Substitutions in a minibinder against a Thiotrichales SPOR domain-containing protein

The binder covers a surface of strands, loops and a short helical stretch on a SPOR domain-containing protein from Thiotrichales, with exposed backbone lying among hydrophobic and charged side chains. Every structure and outcome here is computed, and none rests on a binding measurement.

Target sequence: MKIKNHLIKIISILLMVANHQVMADAILGKIYSDPKYTHPSFRPYDLPFELPTPFTGAESVSFYAIILKSLPKCSLQDSERTKAQAYFPKNKVFYGKTGCTGDYLDDLISYTNVNSDDYDFLAVYAGANLTQAKKLAERVKRLDQFAGYNIRKMQVSYTLP

Starting binder: MVIYEEDLNDPKIRKKMRRMMEKQISKLEKRLKKKIKEGDIKAAAYLAGMVRAYLRRARYLFG

Computed backbone of the complex, before any changes:
Amino acid sequence: MKIKNHLIKIISILLMVANHQVMADAILGKIYSDPKYTHPSFRPYDLPFELPTPFTGAESVSFYAIILKSLPKCSLQDSERTKAQAYFPKNKVFYGKTGCTGDYLDDLISYTNVNSDDYDFLAVYAGANLTQAKKLAERVKRLDQFAGYNIRKMQVSYTLP
Amino acid sequence: MVIYEEDLNDPKIRKKMRRMMEKQISKLEKRLKKKIKEGDIKAAAYLAGMVRAYLRRARYLFG
Repeated sequence: MKIKNHLIKIISILLMVANHQVMADAILGKIYSDPKYTHPSFRPYDLPFELPTPFTGAESVSFYAIILKSLPKCSLQDSERTKAQAYFPKNKVFYGKTGCTGDYLDDLISYTNVNSDDYDFLAVYAGANLTQAKKLAERVKRLDQFAGYNIRKMQVSYTLP
Repeated sequence: MVIYEEDLNDPKIRKKMRRMMEKQISKLEKRLKKKIKEGDIKAAAYLAGMVRAYLRRARYLFG
């Protein structure tokens, strides 16, 4: 019994490490880029794995996003995401409006490398590497409404109370 | 990466989780203070409950 429990624990750790690497390289970009998952913020289904309960925290691998717009906190309208999504049929457009929506799950989410205290942002998932992000940015460069765009490397995370 | 409670036996993961929770608590406290100043009683009550839940969780996880 105790040896079996240690073996199961070791196998679980190995699977977590292997899943992390595999999901980072092969699966993560597809899930993050899928427009079918149209919720404005990242959700558990945008991650390359389910978030089983009870967990205490989770974070994505790093990915690239193109920040399309930054606006004063709580001034980004939901319709701006919908309009922007039309320009990116293969890449998810998402926003960071934590503390603005009243959605409990939005309050559990954090994005790195953004000033979420002072600004809302609108972004498009731009891939797992900088080359992919620069390729998408060439399309963004031709869109006058997004003239202030920038490429950022970020992570998304959840922390449970 | 998904973090489970048993992973907190690893000091590196434990420090990371503590830092994540501390950042979350600090963010919610800042918003709570703002809503109190604005007189938004409903939002303040909700945020106070969230801060309390996170503080209770942190005590459970980290002592």

The 63-residue binder has a short strand followed by three helices. Its strand pairs with the target's backbone at T56, G57 and E59. Its second helix runs from the target's E59 toward D107 and D117, and its third faces Y104, D107 and the chain end at T159, L160 and P161. Each trial alters the baseline, the best design so far.

Trial 1. What happens when the binder takes E to V at position 6, K to N at position 30, R to F at position 57 and L to K at position 61? Prediction: a large loss. In the baseline, K30 forms a salt bridge with the target's D117 and R57 rests against its P161, while L61 grazes its T56 and E6 has no lasting contact. The variant cannot be placed reliably on the target. Losing the salt bridge may contribute, but the four substitutions cannot be judged separately.

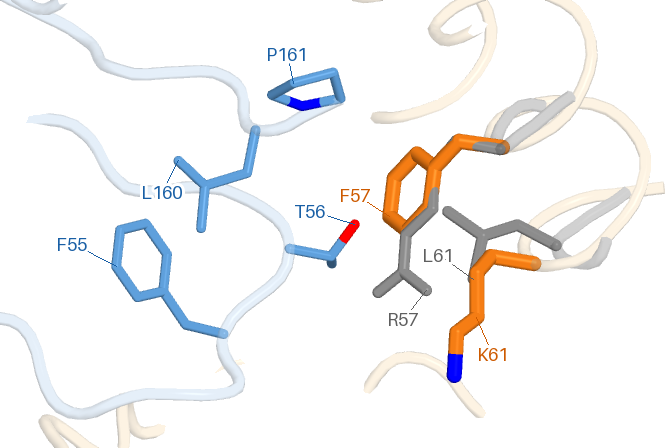
R to F at position 57 and L to K at position 61, overlaid on the baseline pose near target T56 and P161, with old side chains gray, new ones orange and target residues blue. Throughout, dashed lines are the polar contacts of just the one model drawn; a bond that most other predictions lack is treated as absent in the text.

Trial 2. How does the design fare with Y to M at position 4, N to K at position 9, Y to F at position 46 and R to I at position 56? Prediction: it ranks far lower. The binder's Y4 lies against target P52 and F55, and its Y46 hydrogen-bonds to target D107; N9 and R56 make no persistent contact. No dependable pose emerges for the variant. F lacks the hydroxyl for the D107 bond, one possible cause among several.

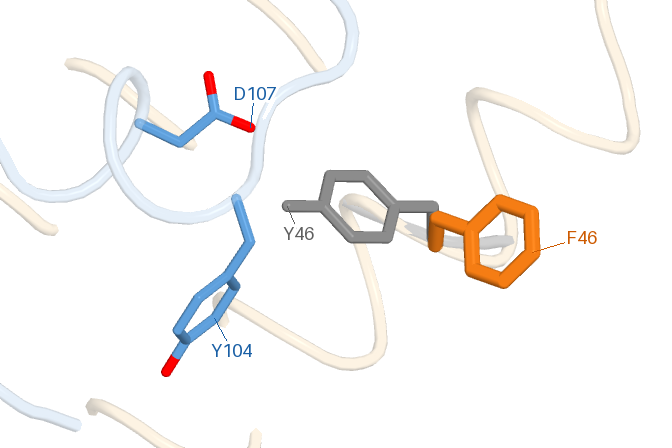
Y to F at position 46, overlaid on the baseline pose beside target Y104 and D107.

Trial 3. What is the effect of V to I at position 2, in the binder's strand? Prediction: the effect is positive. V touches the target's F49 and F55, whereas I touches L51 and F55. The extra carbon probably fills this hydrophobic patch better while keeping the branched shape that suits a strand. Elsewhere, binder R31 gains a hydrogen bond to the backbone of target T98. I2 joins the baseline.

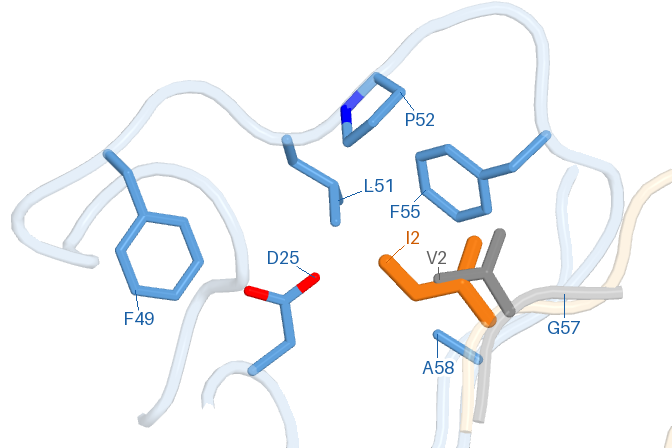
V to I at position 2, with target F49, L51, P52 and F55.

Trial 4. Where does Y to K at position 54, in the third helix, leave the design? Prediction: it scores far below the baseline. Y lies across the target's T159, L160 and P161 and hydrogen-bonds to the T159 backbone. With K, the binder's placement becomes uncertain. A flexible, charged chain is probably a poor replacement for a flat ring that both covers this surface and positions a hydroxyl.

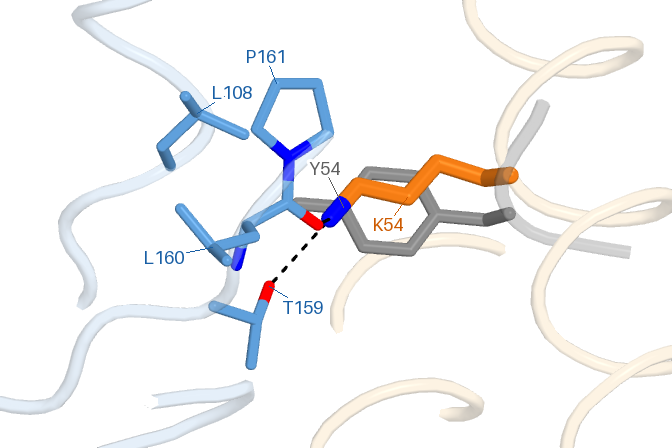
Y to K at position 54, with target L108, T159, L160 and P161.

Trial 5. What follows from M to V at position 17, in the second helix? Prediction: the variant is expected to be a weaker binder. M reaches the target's T56, G57 and T159, while the V variant has no well-defined pose. Glycine leaves room that a long, pliable nonpolar side chain can fill. V is likely too short for this, and it is also less suited to a helix.

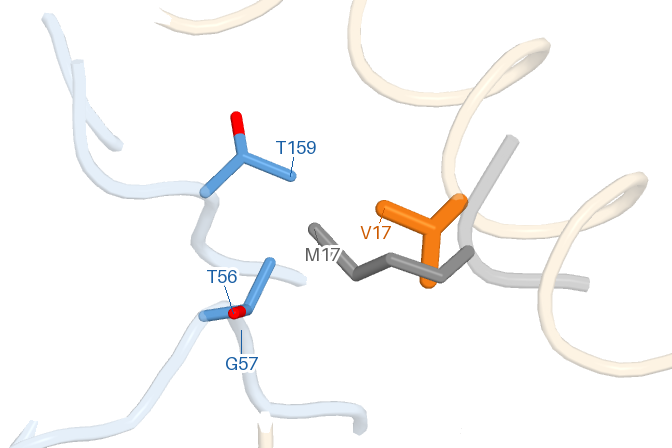
M to V at position 17, with target T56, G57 and T159.

Trial 6. How does L to F at position 28, also in the second helix, compare? Prediction: it ranks higher. L makes no sustained contact, but F rests against the target's D107, suggesting that the larger ring spans a gap. Binder M20 also comes to touch target G57, while binder K27 gives up a hydrogen bond to target S110. F28 is carried forward.

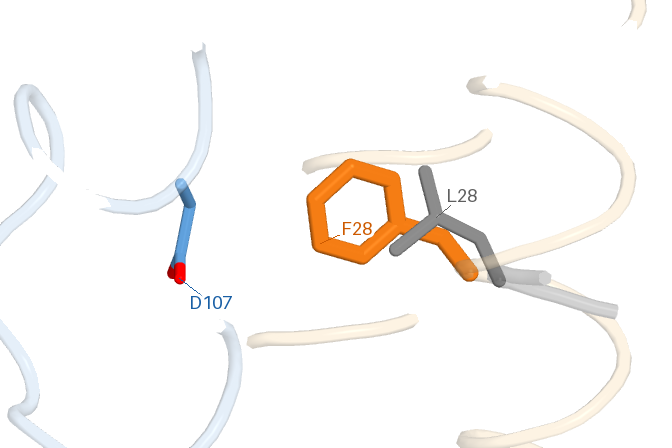
L to F at position 28, beside target D107.

Trial 7. What comes of I to N at position 2, Y to F at position 4, K to R at position 16 and F to D at position 28? Prediction: the effect is strongly negative. In the baseline, I2 and Y4 cover the target loop around F55, K16 pairs with target E59, and F28 touches target D107. The variant finds no convincing position. N brings a polar group to a hydrophobic patch and D would put an acid near D107; either could hurt, though neither is tested alone.

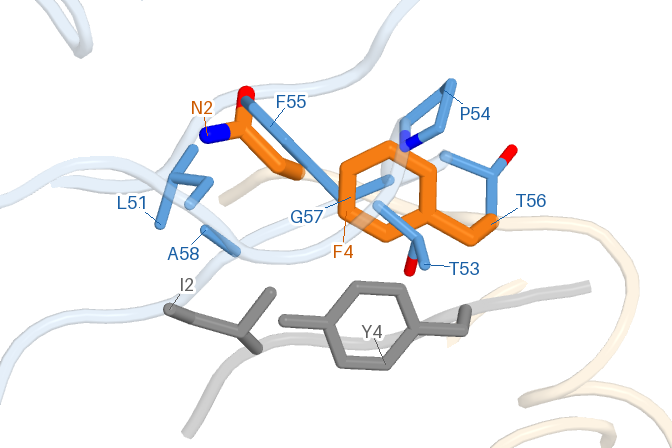
Y to F at position 4 and I to N at position 2, overlaid on the baseline pose near target L51, P54 and F55.

Trial 8. What does R to M at position 31, in the second helix, do? Prediction: a gain. R hydrogen-bonds to the target's T98, including its backbone, but sits close to the positive charge of target K73. The neutral M instead nestles against K73 and G99. Relief from charge repulsion plausibly outweighs the lost hydrogen bonding. The baseline now includes M31.

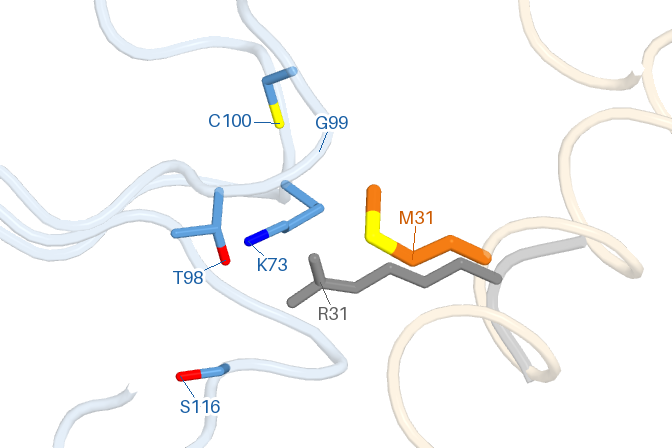
R to M at position 31, with target K73, T98 and G99.

Trial 9. What results from Y to L at position 4, D to N at position 10, K to R at position 34 and L to A at position 47? Prediction: the variant scores above the baseline. Of the target contacts made by Y4, L keeps F55 and drops P52 and P54. K34 only brushes target K73, whereas R lies against C74 and hydrogen-bonds to the G99 backbone. Positions 10 and 47 have no regular contact before or after. Binder K27 and K35 gain hydrogen bonds to the target backbone at D107 and C100, respectively, and binder Y46 meets target G102; binder I2 loses touch with F55, and M31 with K73. The new backbone bonds may help, but no single substitution can take the credit. All four are kept.

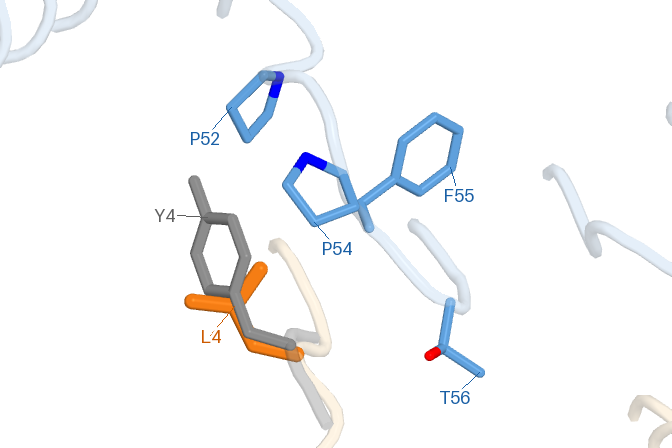
Y to L at position 4, with target P52, P54 and F55.

Trial 10. How does the binder respond to K to P at position 27, midway along the second helix? Prediction: it is expected to be a much weaker binder. K lies against the target's T98 and hydrogen-bonds both to it and to the backbone of D107 and I109. The P variant cannot be positioned with any certainty. Proline has no side-chain donor for those bonds and tends to kink helices, so both contacts and fold may suffer.

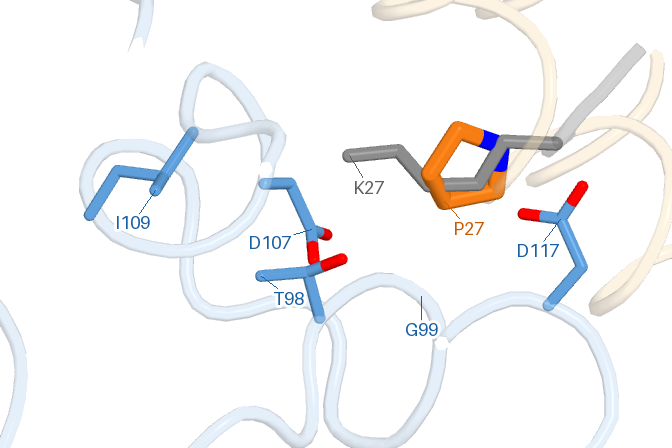
K to P at position 27, overlaid on the baseline pose near target T98, D107 and I109.

Trial 11. What is the outcome of K to E at position 16, in the second helix? Prediction: it ranks far lower. K rests on the target's E59 and forms a salt bridge with it. E holds no lasting contact, the binder shifts, and its K35 loses the bond to the target's C100 backbone. Turning attraction into repulsion is the likely cause.

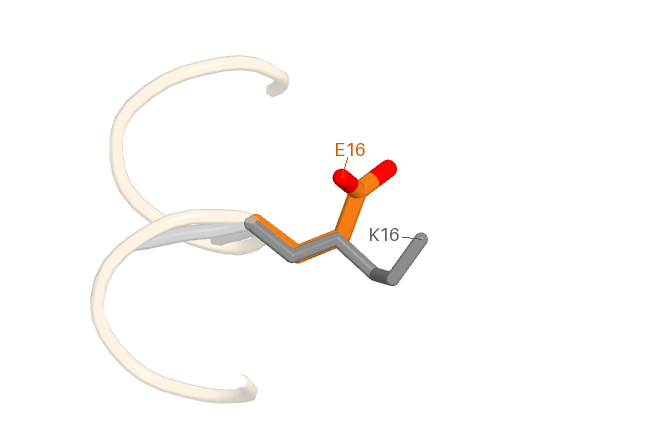
K to E at position 16, with the old binder overlaid on the new pose.

Trial 12. What happens with Y to M at position 46, in the third helix? Prediction: the effect is negative. Y covers the target's G102 and D107 and hydrogen-bonds to D107, while M merely skims Y104. Binder R34 trades its bond to the target's G99 backbone for one to the D117 backbone and touches K73. Binder K27 and K35 lose their bonds to target T98 and C100. The ring and hydroxyl appear to steady this whole region.

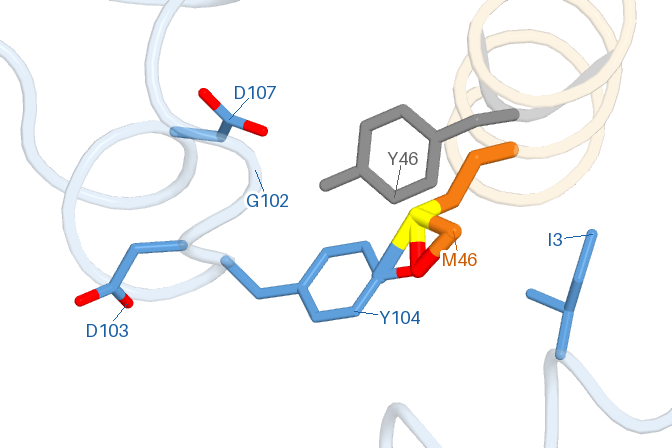
Y to M at position 46, with target G102, Y104 and D107.

Trial 13. How does R to P at position 57, in the third helix, turn out? Prediction: a large loss. R hydrogen-bonds to the target's T56 and lies against P161; with P, no trustworthy pose is found. Proline has neither the reach nor the donors of R and may distort the helix, so the result does not show how much the R contacts alone matter.

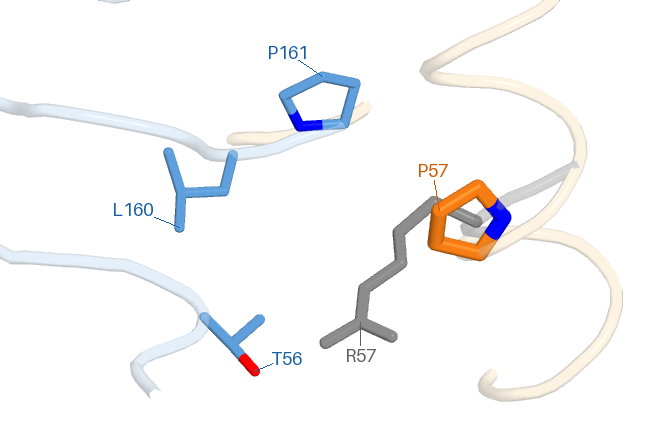
R to P at position 57, overlaid on the baseline pose near target T56, L160 and P161.

Trial 14. Where does M to K at position 17 stand? Prediction: it scores far below the baseline. M sits on the target's T56 and G57, and the K variant has no settled placement. K has the length that V lacks, but probably brings a charge into a sheltered space. Together, the two results suggest that this site needs both reach and nonpolar character.

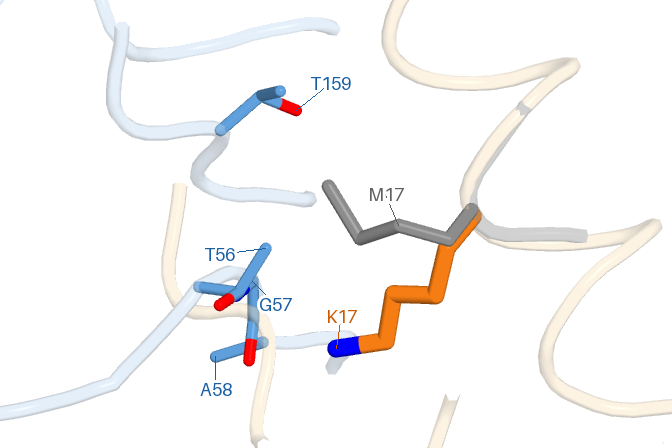
M to K at position 17, overlaid on the baseline pose near target T56, G57 and T159.

Trial 15. What is the effect of K to R at position 30, in the second helix? Prediction: it ranks about level with the baseline. Both side chains lie against the target's D117 and form a salt bridge with it, so either long, positive residue seems to serve. The baseline keeps K30.

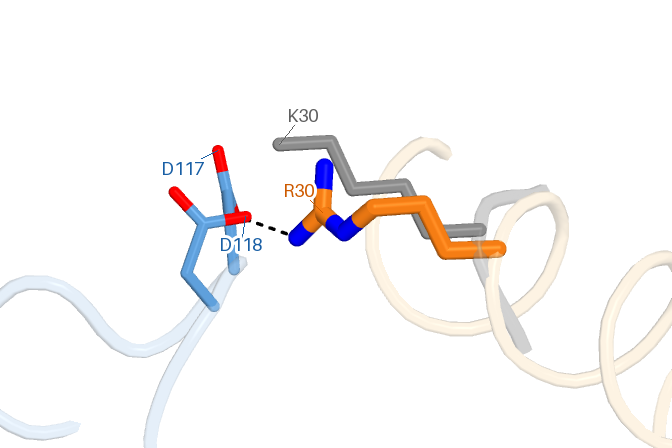
K to R at position 30, with target D117 and D118.

Trial 16. What follows from L to Y at position 4, F to N at position 28, R to D at position 34 and K to V at position 35? Prediction: the effect is strongly negative. In the baseline, L4 touches target F55, F28 touches target D107, and R34 and K35 bond to the target backbone at G99 and C100. The variant's position is unresolved. Y4 is present in earlier baselines, so the second-helix substitutions are likelier causes: N is smaller than F, and neither D nor V offers a side-chain donor. Their separate effects remain unknown.

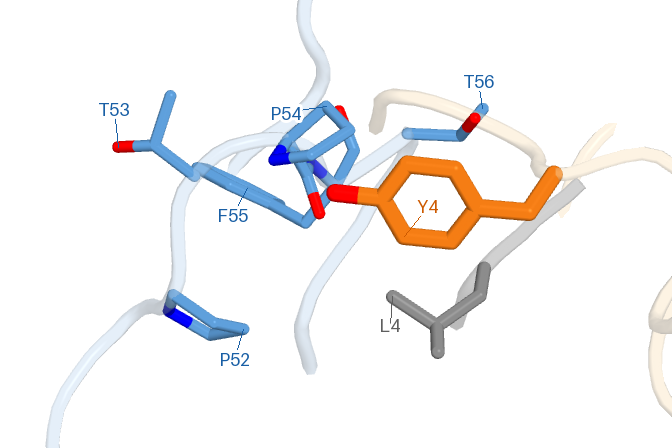
L to Y at position 4, overlaid on the baseline pose near target P52, P54 and F55.

The best design is the one from trial 9, which ranks far higher than the start and has a well-defined predicted interface. It carries I2, L4, N10, F28, M31, R34 and A47.

Final binder: MIILEEDLNNPKIRKKMRRMMEKQISKFEKMLKRKIKEGDIKAAAYAAGMVRAYLRRARYLFG

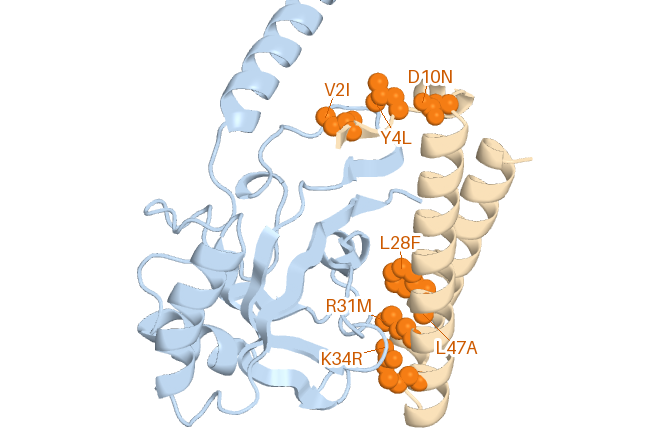
The final complex, with the target pale blue, the binder pale orange and side chains that differ from the start shown as orange spheres.

Against this target, the predictions favor a binder strand that pairs with the target's backbone at T56, G57 and E59, with hydrophobic side chains at binder positions 2 and 4 covering the loop around F49, P52 and F55. In the second helix, they favor a positive charge at 16 for target E59, a long nonpolar residue at 17 over G57, K at 27 for T98 and the nearby backbone, F at 28 against D107, K or R at 30 for D117, and a neutral M at 31 near G99 and K73. R34 and K35 bond to the target's G99–C100 backbone, although neither is tested alone.

In the third helix, the predictions favor Y at 46 for target D107 and Y at 54 for the target's chain end, each supplying a ring and a hydrogen bond, with R57 reaching T56 and P161. They disfavor like charges facing target E59 or K73, a short or charged residue at binder position 17, flexible chains in place of those tyrosines, and proline in the contacting helices.